A surface built largely from loops poses an awkward chemical problem: its hydrophobic side chains lie among exposed backbone groups and charged residues, so a binder must cover the former without stranding the latter away from water. The target here, a DUF3156 family protein from Micromonosporaceae, presented such a surface to a 63-residue minibinder. All complexes were modelled, and the binding outcomes were predictions drawn from them rather than measurements.

Target sequence: MLGVIDTEAAASAAVQGWLDSLAGAEGFRVKAVADGGPVWRAVAGRPGTHLGEFCARVDKTTGVVQAGFVPQVGPSARDGYVLMMRSVVVPELRRLGFSGSGRRFTMRAGKHAGTIAFQQSRGNTWMGVKFTADVSVAGSGGTARLGSISHHGGDHWWAVWAGFPTGDVAADLITAIRDHAVPAIKGGRGPGA

Starting binder: RLEEILSAVEKKYDEVEVGSDDNYATIIGRGRNDEGREVYVITTFSLDPDDDEIEVVEFVKKN

Structure prediction before any mutation:
């Protein structure tokens, strides 16, 4: 073993190797890694669910992996989600022509109108907030998941983790909205039509 | 019933860590079994008194 874990990739590999050494952790994957000072912090769990999610840490010097929380944990996942939405996502929605507050934002384009409504997962914890959005176009039948009409090509839930950077999550969400939801609204084509 | 679940984990494991917000808690218990292998338990549950769901996942280090 080297004795220095100095990249996110090395930390992710160390945590995954540790998960593979645990009876009972079948199907567990590293979901996220971030710098935690003297340790790397990681979230582990099975894809597609919050159930059984837990934090691990990797000592940067020794490479020792342990299930546990980092003592100096940043804001909760809920606080991180709120900050990301307020400071990055909502300003960009307004630049794109949406108005609204909270979870629901509406855009008008000529005779067409559409709505994006954000939804948080029912199983969210202090450690992780999964969320998605529904898109509807006025005068069209029904609503659809943003992920289904976007570059993801299917139901997709974004995730914010306690104390983790949100920049990549925000950018991917904005891409889905700008490049897929906005054209659907401007064209008057409901996602379910 | 956070205190009941926490007490049960504390009786069974050598070290315990808790993370929570207003709605949910996760308790991580760490210890060793009779063979000296590391054992972990991860308990996640709602703090809503009307919601009694609890998920428990247990791990044993293979070597």
């Amino acid at each position: 073993m080297l004795g220095v874990i100095d990249t996110e990739a090395a930390a992710s590999a160390a945590v995954q190797g540790w998960l593979d050494s645990l009876a009972g952790a079948e199907g567990f994957r590293v979901k996220a890694v971030a710098d935690g000072g003297p340790v790397w912090r990681a979230v582990a769990g099975r894809p597609g669910t919050h159930l059984g999610e837990f934090c691990a840490r990797v000592d940067k010097t020794t490479g020792v992996v342990q299930a546990g929380f980092v003592p100096q944990v940043g804001p909760s996942a809920r606080d991180g989600y709120v900050l990301m939405m307020r400071s990055v996502v909502v300003p960009e929605l307004r630049r794109l022509g949406f108005s609204g507050s909270g979870r629901r934002f509406t855009m008008r384009a000529g005779k067409h109108a559409g709505t994006i409504a954000f939804q948080q997962s029912r199983g969210n914890t202090w450690m992780g907030v999964k969320f998605t959005a529904d898109v509807s176009v006025a005068g069209s039948g029904g609503t659809a998941r943003l992920g289904s009409i976007s570059h993801h090509g299917g139901d997709h839930w974004w995730a914010v983790w306690a104390g983790f950077p949100t920049g990549d999550v925000a950018a991917d969400l904005i891409t889905a909205i700008r490049d897929h939801a906005v054209p659907a609204i401007k064209g008057g084509r409901g996602p379910g039509a | 019933r956070l205190e009941e679940i926490l007490s049960a984990v504390e009786k069974k494991y050598d070290e315990v860590e808790v993370g929570s917000d207003d709605n949910y808690a996760t308790i991580i218990g760490r210890g060793r079994n009779d063979e000296g292998r590391e054992v972990y338990v991860i308990t996640t549950f709602s703090l809503d008194p009307d919601d009694d769901e609890i998920e428990v996942v247990e791990f044993v280090k293979k070597n």

The binder faced the target with four strands and their adjoining loops. Each step made substitutions in the current lead, the best binder so far.

The first step changed binder Arg30 to Leu, Phe59 to Ile and Lys61 to Leu. Arg30 had hydrogen-bonded to the backbone of target Ala67, near the like charge of target Arg57. Phe59 had filled a target patch of Leu22, Gly24, Ala25, Phe28 and Phe54, while Lys61 lay against target Ser21 and Leu22. Together, the substitutions made predicted binding worse. The variant could not be placed reliably, leaving no contacts to explain why.

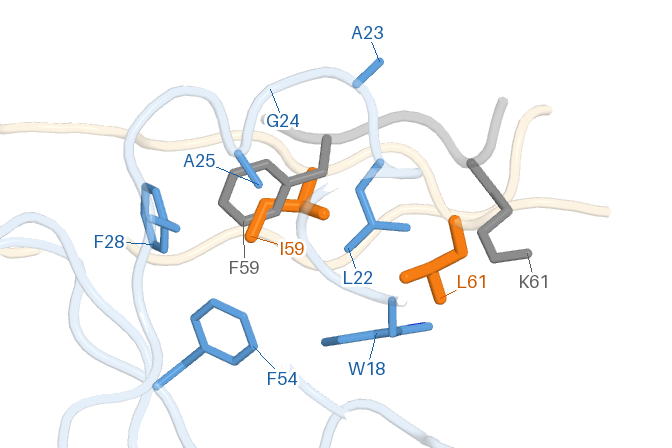
Phe59 to Ile and Lys61 to Leu near target Leu22, Phe28 and Phe54, with old side chains gray, new ones orange and target residues blue. These views use one predicted model apiece and draw its polar contacts as dashes; only those that persist from model to model count as bonds in the text.

Step two changed Asn63 to Ser, at a binder terminus with no steady target contact. Against the current lead, predicted binding was about a tie, and Asn stayed. Serine found no lasting partner either, suggesting that this position mattered little.

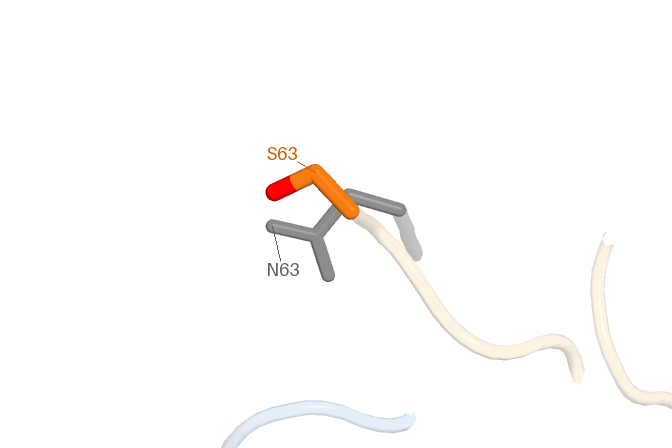
Asn63 to Ser, with no target residue close enough to draw.

Step three combined Asn23 to Trp, Phe59 to Ile and Lys61 to Gln. Asn23 had only grazed target Arg78, while the other two flanked target Leu22. This variant was a weaker predicted binder than the current lead. Its placement was uncertain, and no single substitution could be blamed.

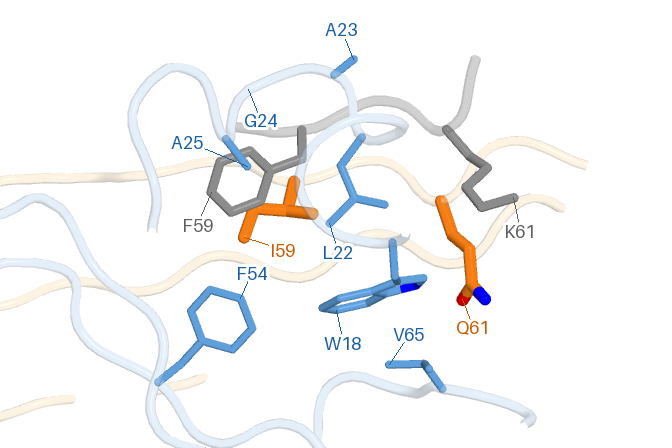
Phe59 to Ile and Lys61 to Gln near target Trp18, Leu22 and Phe54.

Step four changed Asp21 to Ser and Lys61 to Arg. Asp21 had rested on target Trp126, and Lys61 on target Ser21 and Leu22. With both introduced, binding was expected to weaken. The positive charge at position 61 was preserved, but no dependable complex emerged to show what had changed.

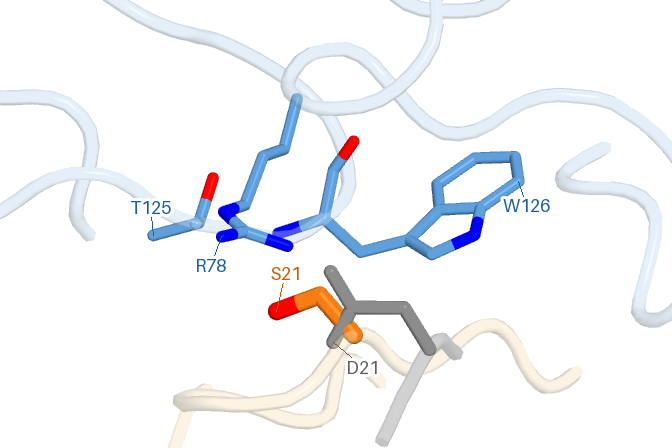
Asp21 to Ser near target Arg78, Thr125 and Trp126.

Step five changed only Lys61 to Tyr, beside target Ser21 and Leu22. This was a predicted loss for binding, again without a trustworthy arrangement of the chains. Lysine's slender, flexible side chain may have fitted especially well, consistent with the losses that accompanied Leu, Gln and Arg, although only Tyr was tried alone.

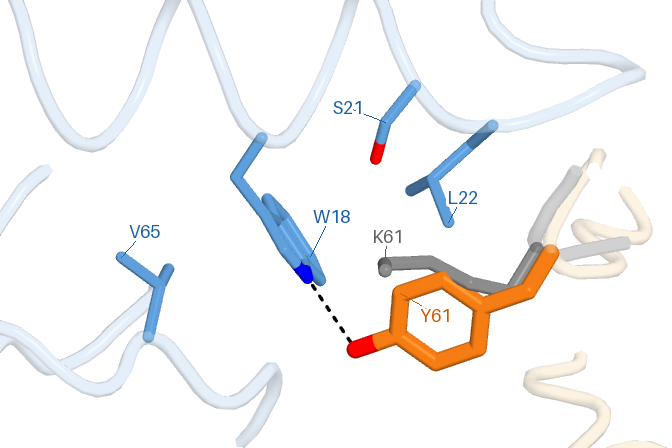
Lys61 to Tyr near target Trp18, Ser21 and Leu22.

Step six changed Ile28 to Tyr and Val57 to Tyr. Ile28 had covered target Ala67, Gly68 and Phe69, whereas Val57 scarcely reached target Gly52. The pair improved predicted binding and was carried forward. Tyr28 contacted target Phe54 and Phe69 and hydrogen-bonded to the backbone of target Glu53, while Tyr57 reached target Phe28, Arg46 and Gly52. Binder Tyr24 and Thr44 also met target Leu51, although binder Glu17 lost its salt bridge to target Arg57. The larger rings probably covered the surface more fully, but their contributions could not be separated.

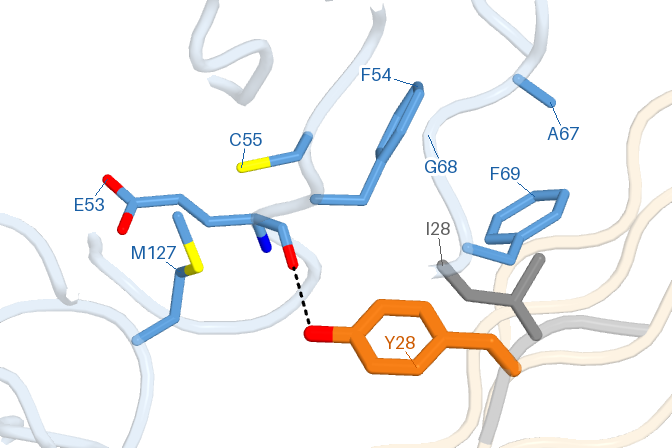
Ile28 to Tyr near target Glu53, Phe54 and Phe69.

Step seven changed Ile42 to Leu and Phe59 to Leu. Ile42 had touched target Gly52 and Phe54, and Phe59 still occupied its original patch. In predicted binding, the advantage went to the current lead. Leu59 no longer reached target Phe28, although Leu42 now did, and binder Lys61 lost its packing against target Ser21. A broad ring may have filled this patch better than either Leu or the earlier Ile.

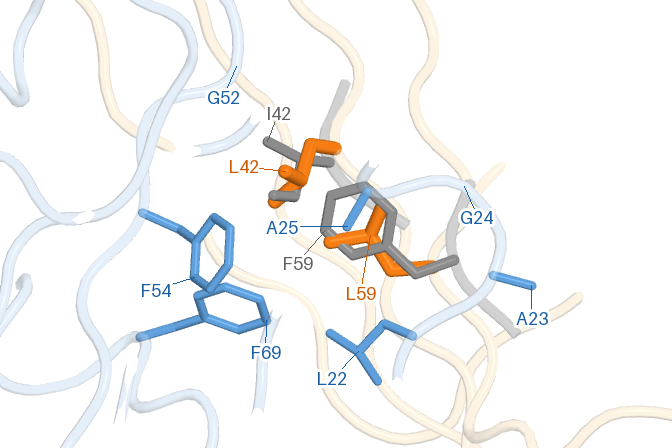
Phe59 to Leu and Ile42 to Leu near target Leu22, Gly52 and Phe54.

Step eight changed Gly19 to Gln and Thr44 to Met. Gly19 had brushed target Gln72 and Trp126, while Thr44 touched target Leu51 and hydrogen-bonded to the backbone of target Gly52. The variant was a weaker binder in the prediction. Gln19 packed against target Trp126, whose backbone gained a hydrogen bond from binder Asp21. Met44 kept the Leu51 contact, but binder Glu55 lost its own. Removing threonine's hydroxyl, and with it the Gly52 bond, may have outweighed the gains.

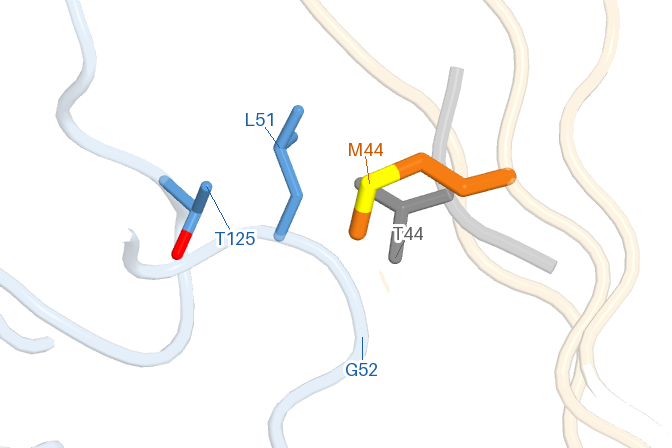
Thr44 to Met near target Leu51, Gly52 and Thr125.

Step nine changed Gly19 to Ala alone, at the same glancing contact with target Gln72 and Trp126. With this methyl group added, binding was predicted to improve, and the variant became the current lead. Ala19 rested on Trp126, and binder Asp21 again bonded to that residue's backbone. Alanine probably filled a small gap and may also have steadied the strand, since glycine leaves a backbone unusually flexible.

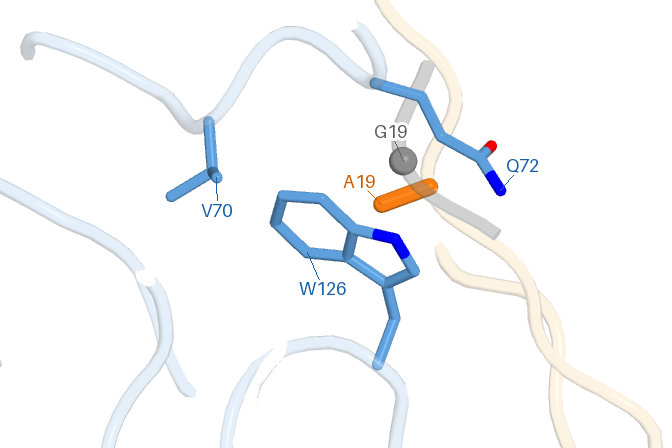
Gly19 to Ala near target Val70, Gln72 and Trp126.

Step ten changed Tyr24 to His, Tyr28 to Ile and Tyr57 to Phe. Tyr24 had spanned target Leu51, Gly123 and Thr125. Besides packing, Tyr28 had hydrogen-bonded to the target's Glu53 backbone, and Tyr57 to its Arg46. The combination was a computed loss for binding. His24 kept only Thr125, Ile28 missed target Phe54, and both hydrogen bonds vanished. These losses apparently outweighed the restored salt bridge between binder Glu17 and target Arg57.

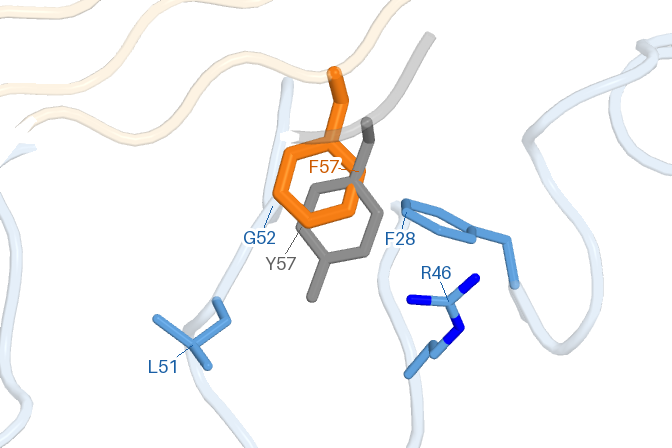
Tyr57 to Phe near target Phe28, Arg46, Leu51 and Gly52.

Step eleven changed binder Tyr40 to Lys and binder Glu53 to Phe. The tyrosine had covered target Trp18, Leu22 and Ala67, while the glutamate skimmed target Leu51. These substitutions made predicted binding far worse. Phe53 settled against Leu51, but Lys40 touched only target Ala67 and Phe69. Trading a ring for a charge beside hydrophobic Trp18 and Leu22 was a plausible cause, though it was not isolated.

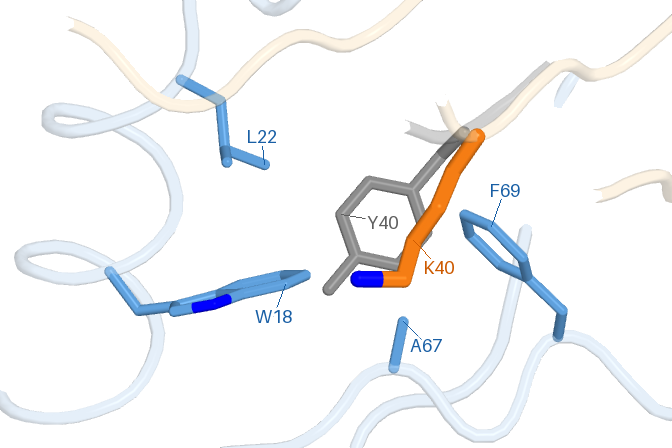
Tyr40 to Lys near target Trp18, Leu22, Ala67 and Phe69.

Step twelve changed Ala19 to Gly, Tyr57 to Pro and Glu58 to Ile. On the target, Ala19 had touched Trp126, Tyr57 had engaged Phe28, Arg46 and Gly52, and Glu58 had grazed Ala23 and Gly24. The current lead held a large predicted advantage. Gly19 lost Trp126, Pro57 lost Arg46, and Ile58 remained peripheral. Proline, which lacks a backbone amide hydrogen, may also have disturbed the strand.

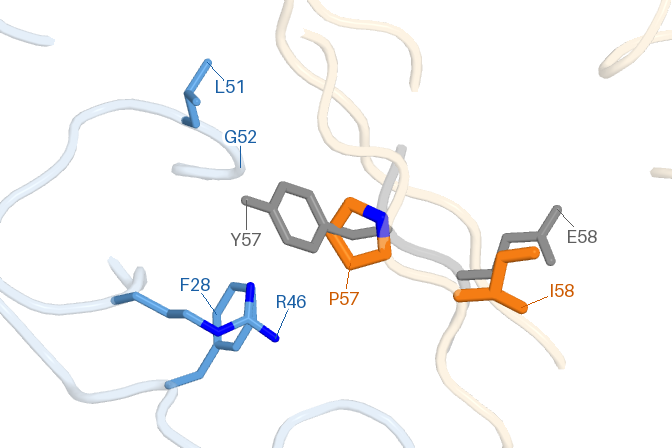
Tyr57 to Pro and Glu58 to Ile with target Phe28, Arg46 and Gly52.

Step thirteen changed Glu17 to Trp and Tyr28 to Arg. Both had touched target Phe69, with Tyr28 also engaging target Phe54 and Glu53. The variant was a far weaker predicted binder. Trp17 spread across target Phe69, Val70 and Pro71. Arg28 kept the Glu53 backbone bond but lost Phe54, hinting that tyrosine's ring mattered beyond its hydrogen bond.

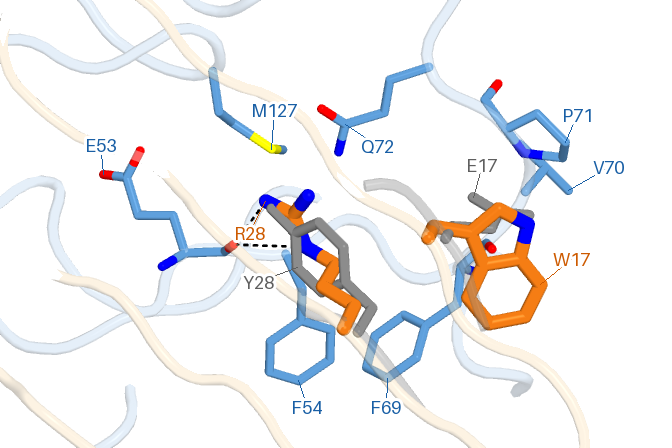
Tyr28 to Arg and Glu17 to Trp near target Glu53, Phe54, Phe69 and Pro71.

Step fourteen paired Glu17 to Trp with Thr44 to Ile, replacing partners of target Phe69 and of target Leu51 and Gly52, respectively. With these introduced, binding was expected to weaken greatly. The binder shifted: Trp17 touched target Phe69, Pro71 and Trp126, Ile44 lacked the Gly52 hydrogen bond, and binder Asp21 and Tyr24 left target Thr125. Tryptophan's bulk, the missing hydroxyl or both could have been responsible.

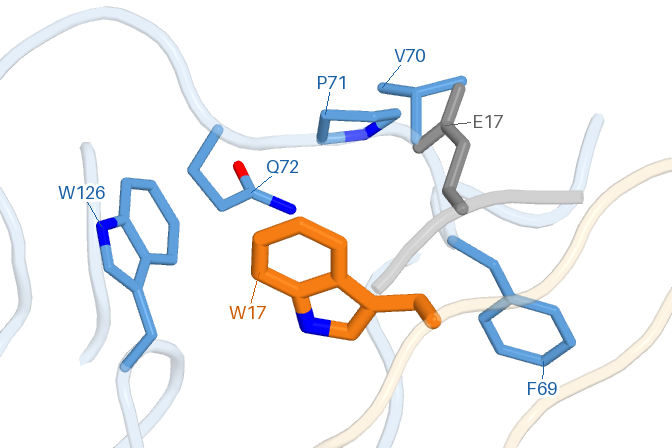
Glu17 to Trp near target Phe69, Pro71 and Trp126.

Step fifteen changed Asp21 to Phe, Tyr24 to Leu and Tyr57 to Glu. The first two had held the target loop around Thr125, and Tyr57 had covered target Phe28, Arg46 and Gly52. This was a large predicted loss. Phe21 touched target Arg78, Asn124 and Thr125 but left Trp126, and Leu24 retained only target Gly123. Glu57 formed a salt bridge with Arg46, which apparently could not repay so much lost packing.

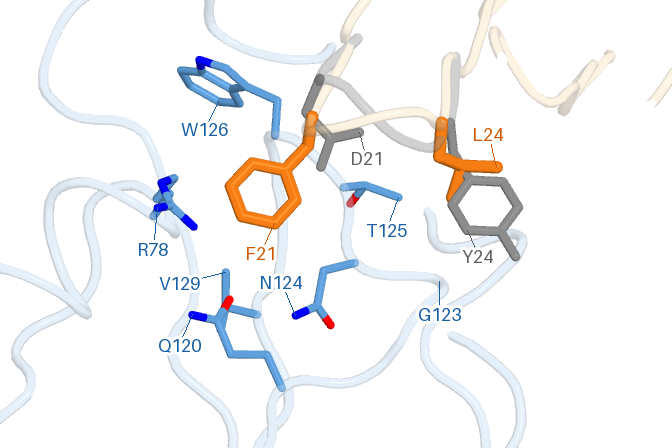
Asp21 to Phe and Tyr24 to Leu near target Arg78, Gly123, Thr125 and Trp126.

Step sixteen changed Glu17 to Phe, Tyr57 to His and Glu58 to Leu. Glu17 had lain against target Phe69, Tyr57 against target Phe28, Arg46 and Gly52, and Glu58 lightly against target Ala23 and Gly24. The substitutions made predicted binding better and were kept. Phe17 packed against Phe69, His57 retained Phe28 and Arg46, and Leu58 stayed marginal. Binder Tyr40 also reached Phe69, and binder Glu55 formed a salt bridge with Arg46. Phenylalanine may have supplied aromatic packing without tryptophan's bulk, but no substitution could be credited alone.

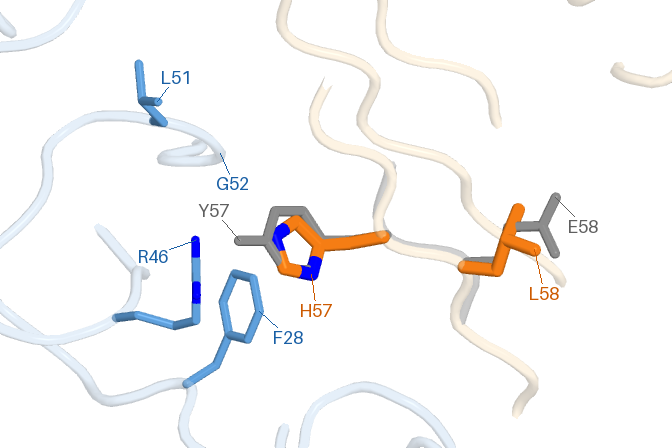
Tyr57 to His and Glu58 to Leu with target Phe28, Arg46 and Leu51.

That variant was the best overall, predicted to bind far better than the start. It carried Glu17 to Phe, Gly19 to Ala, Ile28 to Tyr, Val57 to His (by way of Tyr) and Glu58 to Leu.

Final binder: RLEEILSAVEKKYDEVFVASDDNYATIYGRGRNDEGREVYVITTFSLDPDDDEIEVHLFVKKN

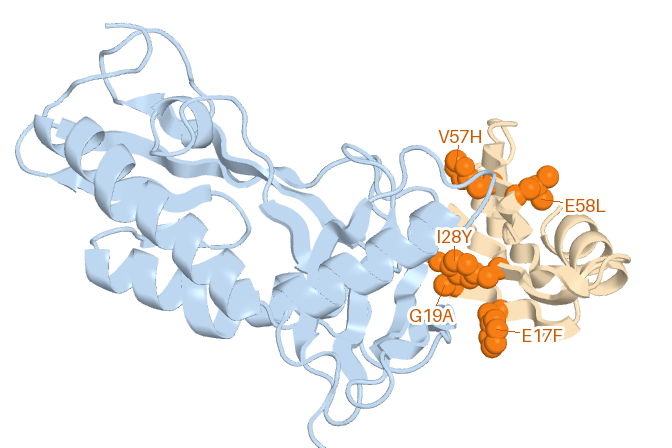
The final complex, with the target pale blue, the binder pale orange and side chains that differ from the start as orange spheres.

For this target, the predictions favored a binder sheet bearing well-fitted rings: Phe17 and Tyr28 against target Phe69, Tyr40 over target Trp18 and Leu22, Phe59 on target Phe28 and Phe54, and His or Tyr at 57 beside target Arg46. They also favored a small Ala19 against target Trp126, the only gain traced to a single substitution. Around these, the best binder kept Asp21 and Tyr24 on the target's Thr125 loop, Thr44 and Glu55 as polar partners for target Gly52 and Arg46, and a flexible Lys61, whose neighbors Val60 and Lys62 paired with the target backbone.

Mostly on the evidence of combined substitutions, the predictions disfavored aliphatic replacements at binder position 59, charged residues in place of the rings at 28, 40 and 57, proline at 57, tryptophan at 17, and loss of Lys61 or the Thr44 hydroxyl.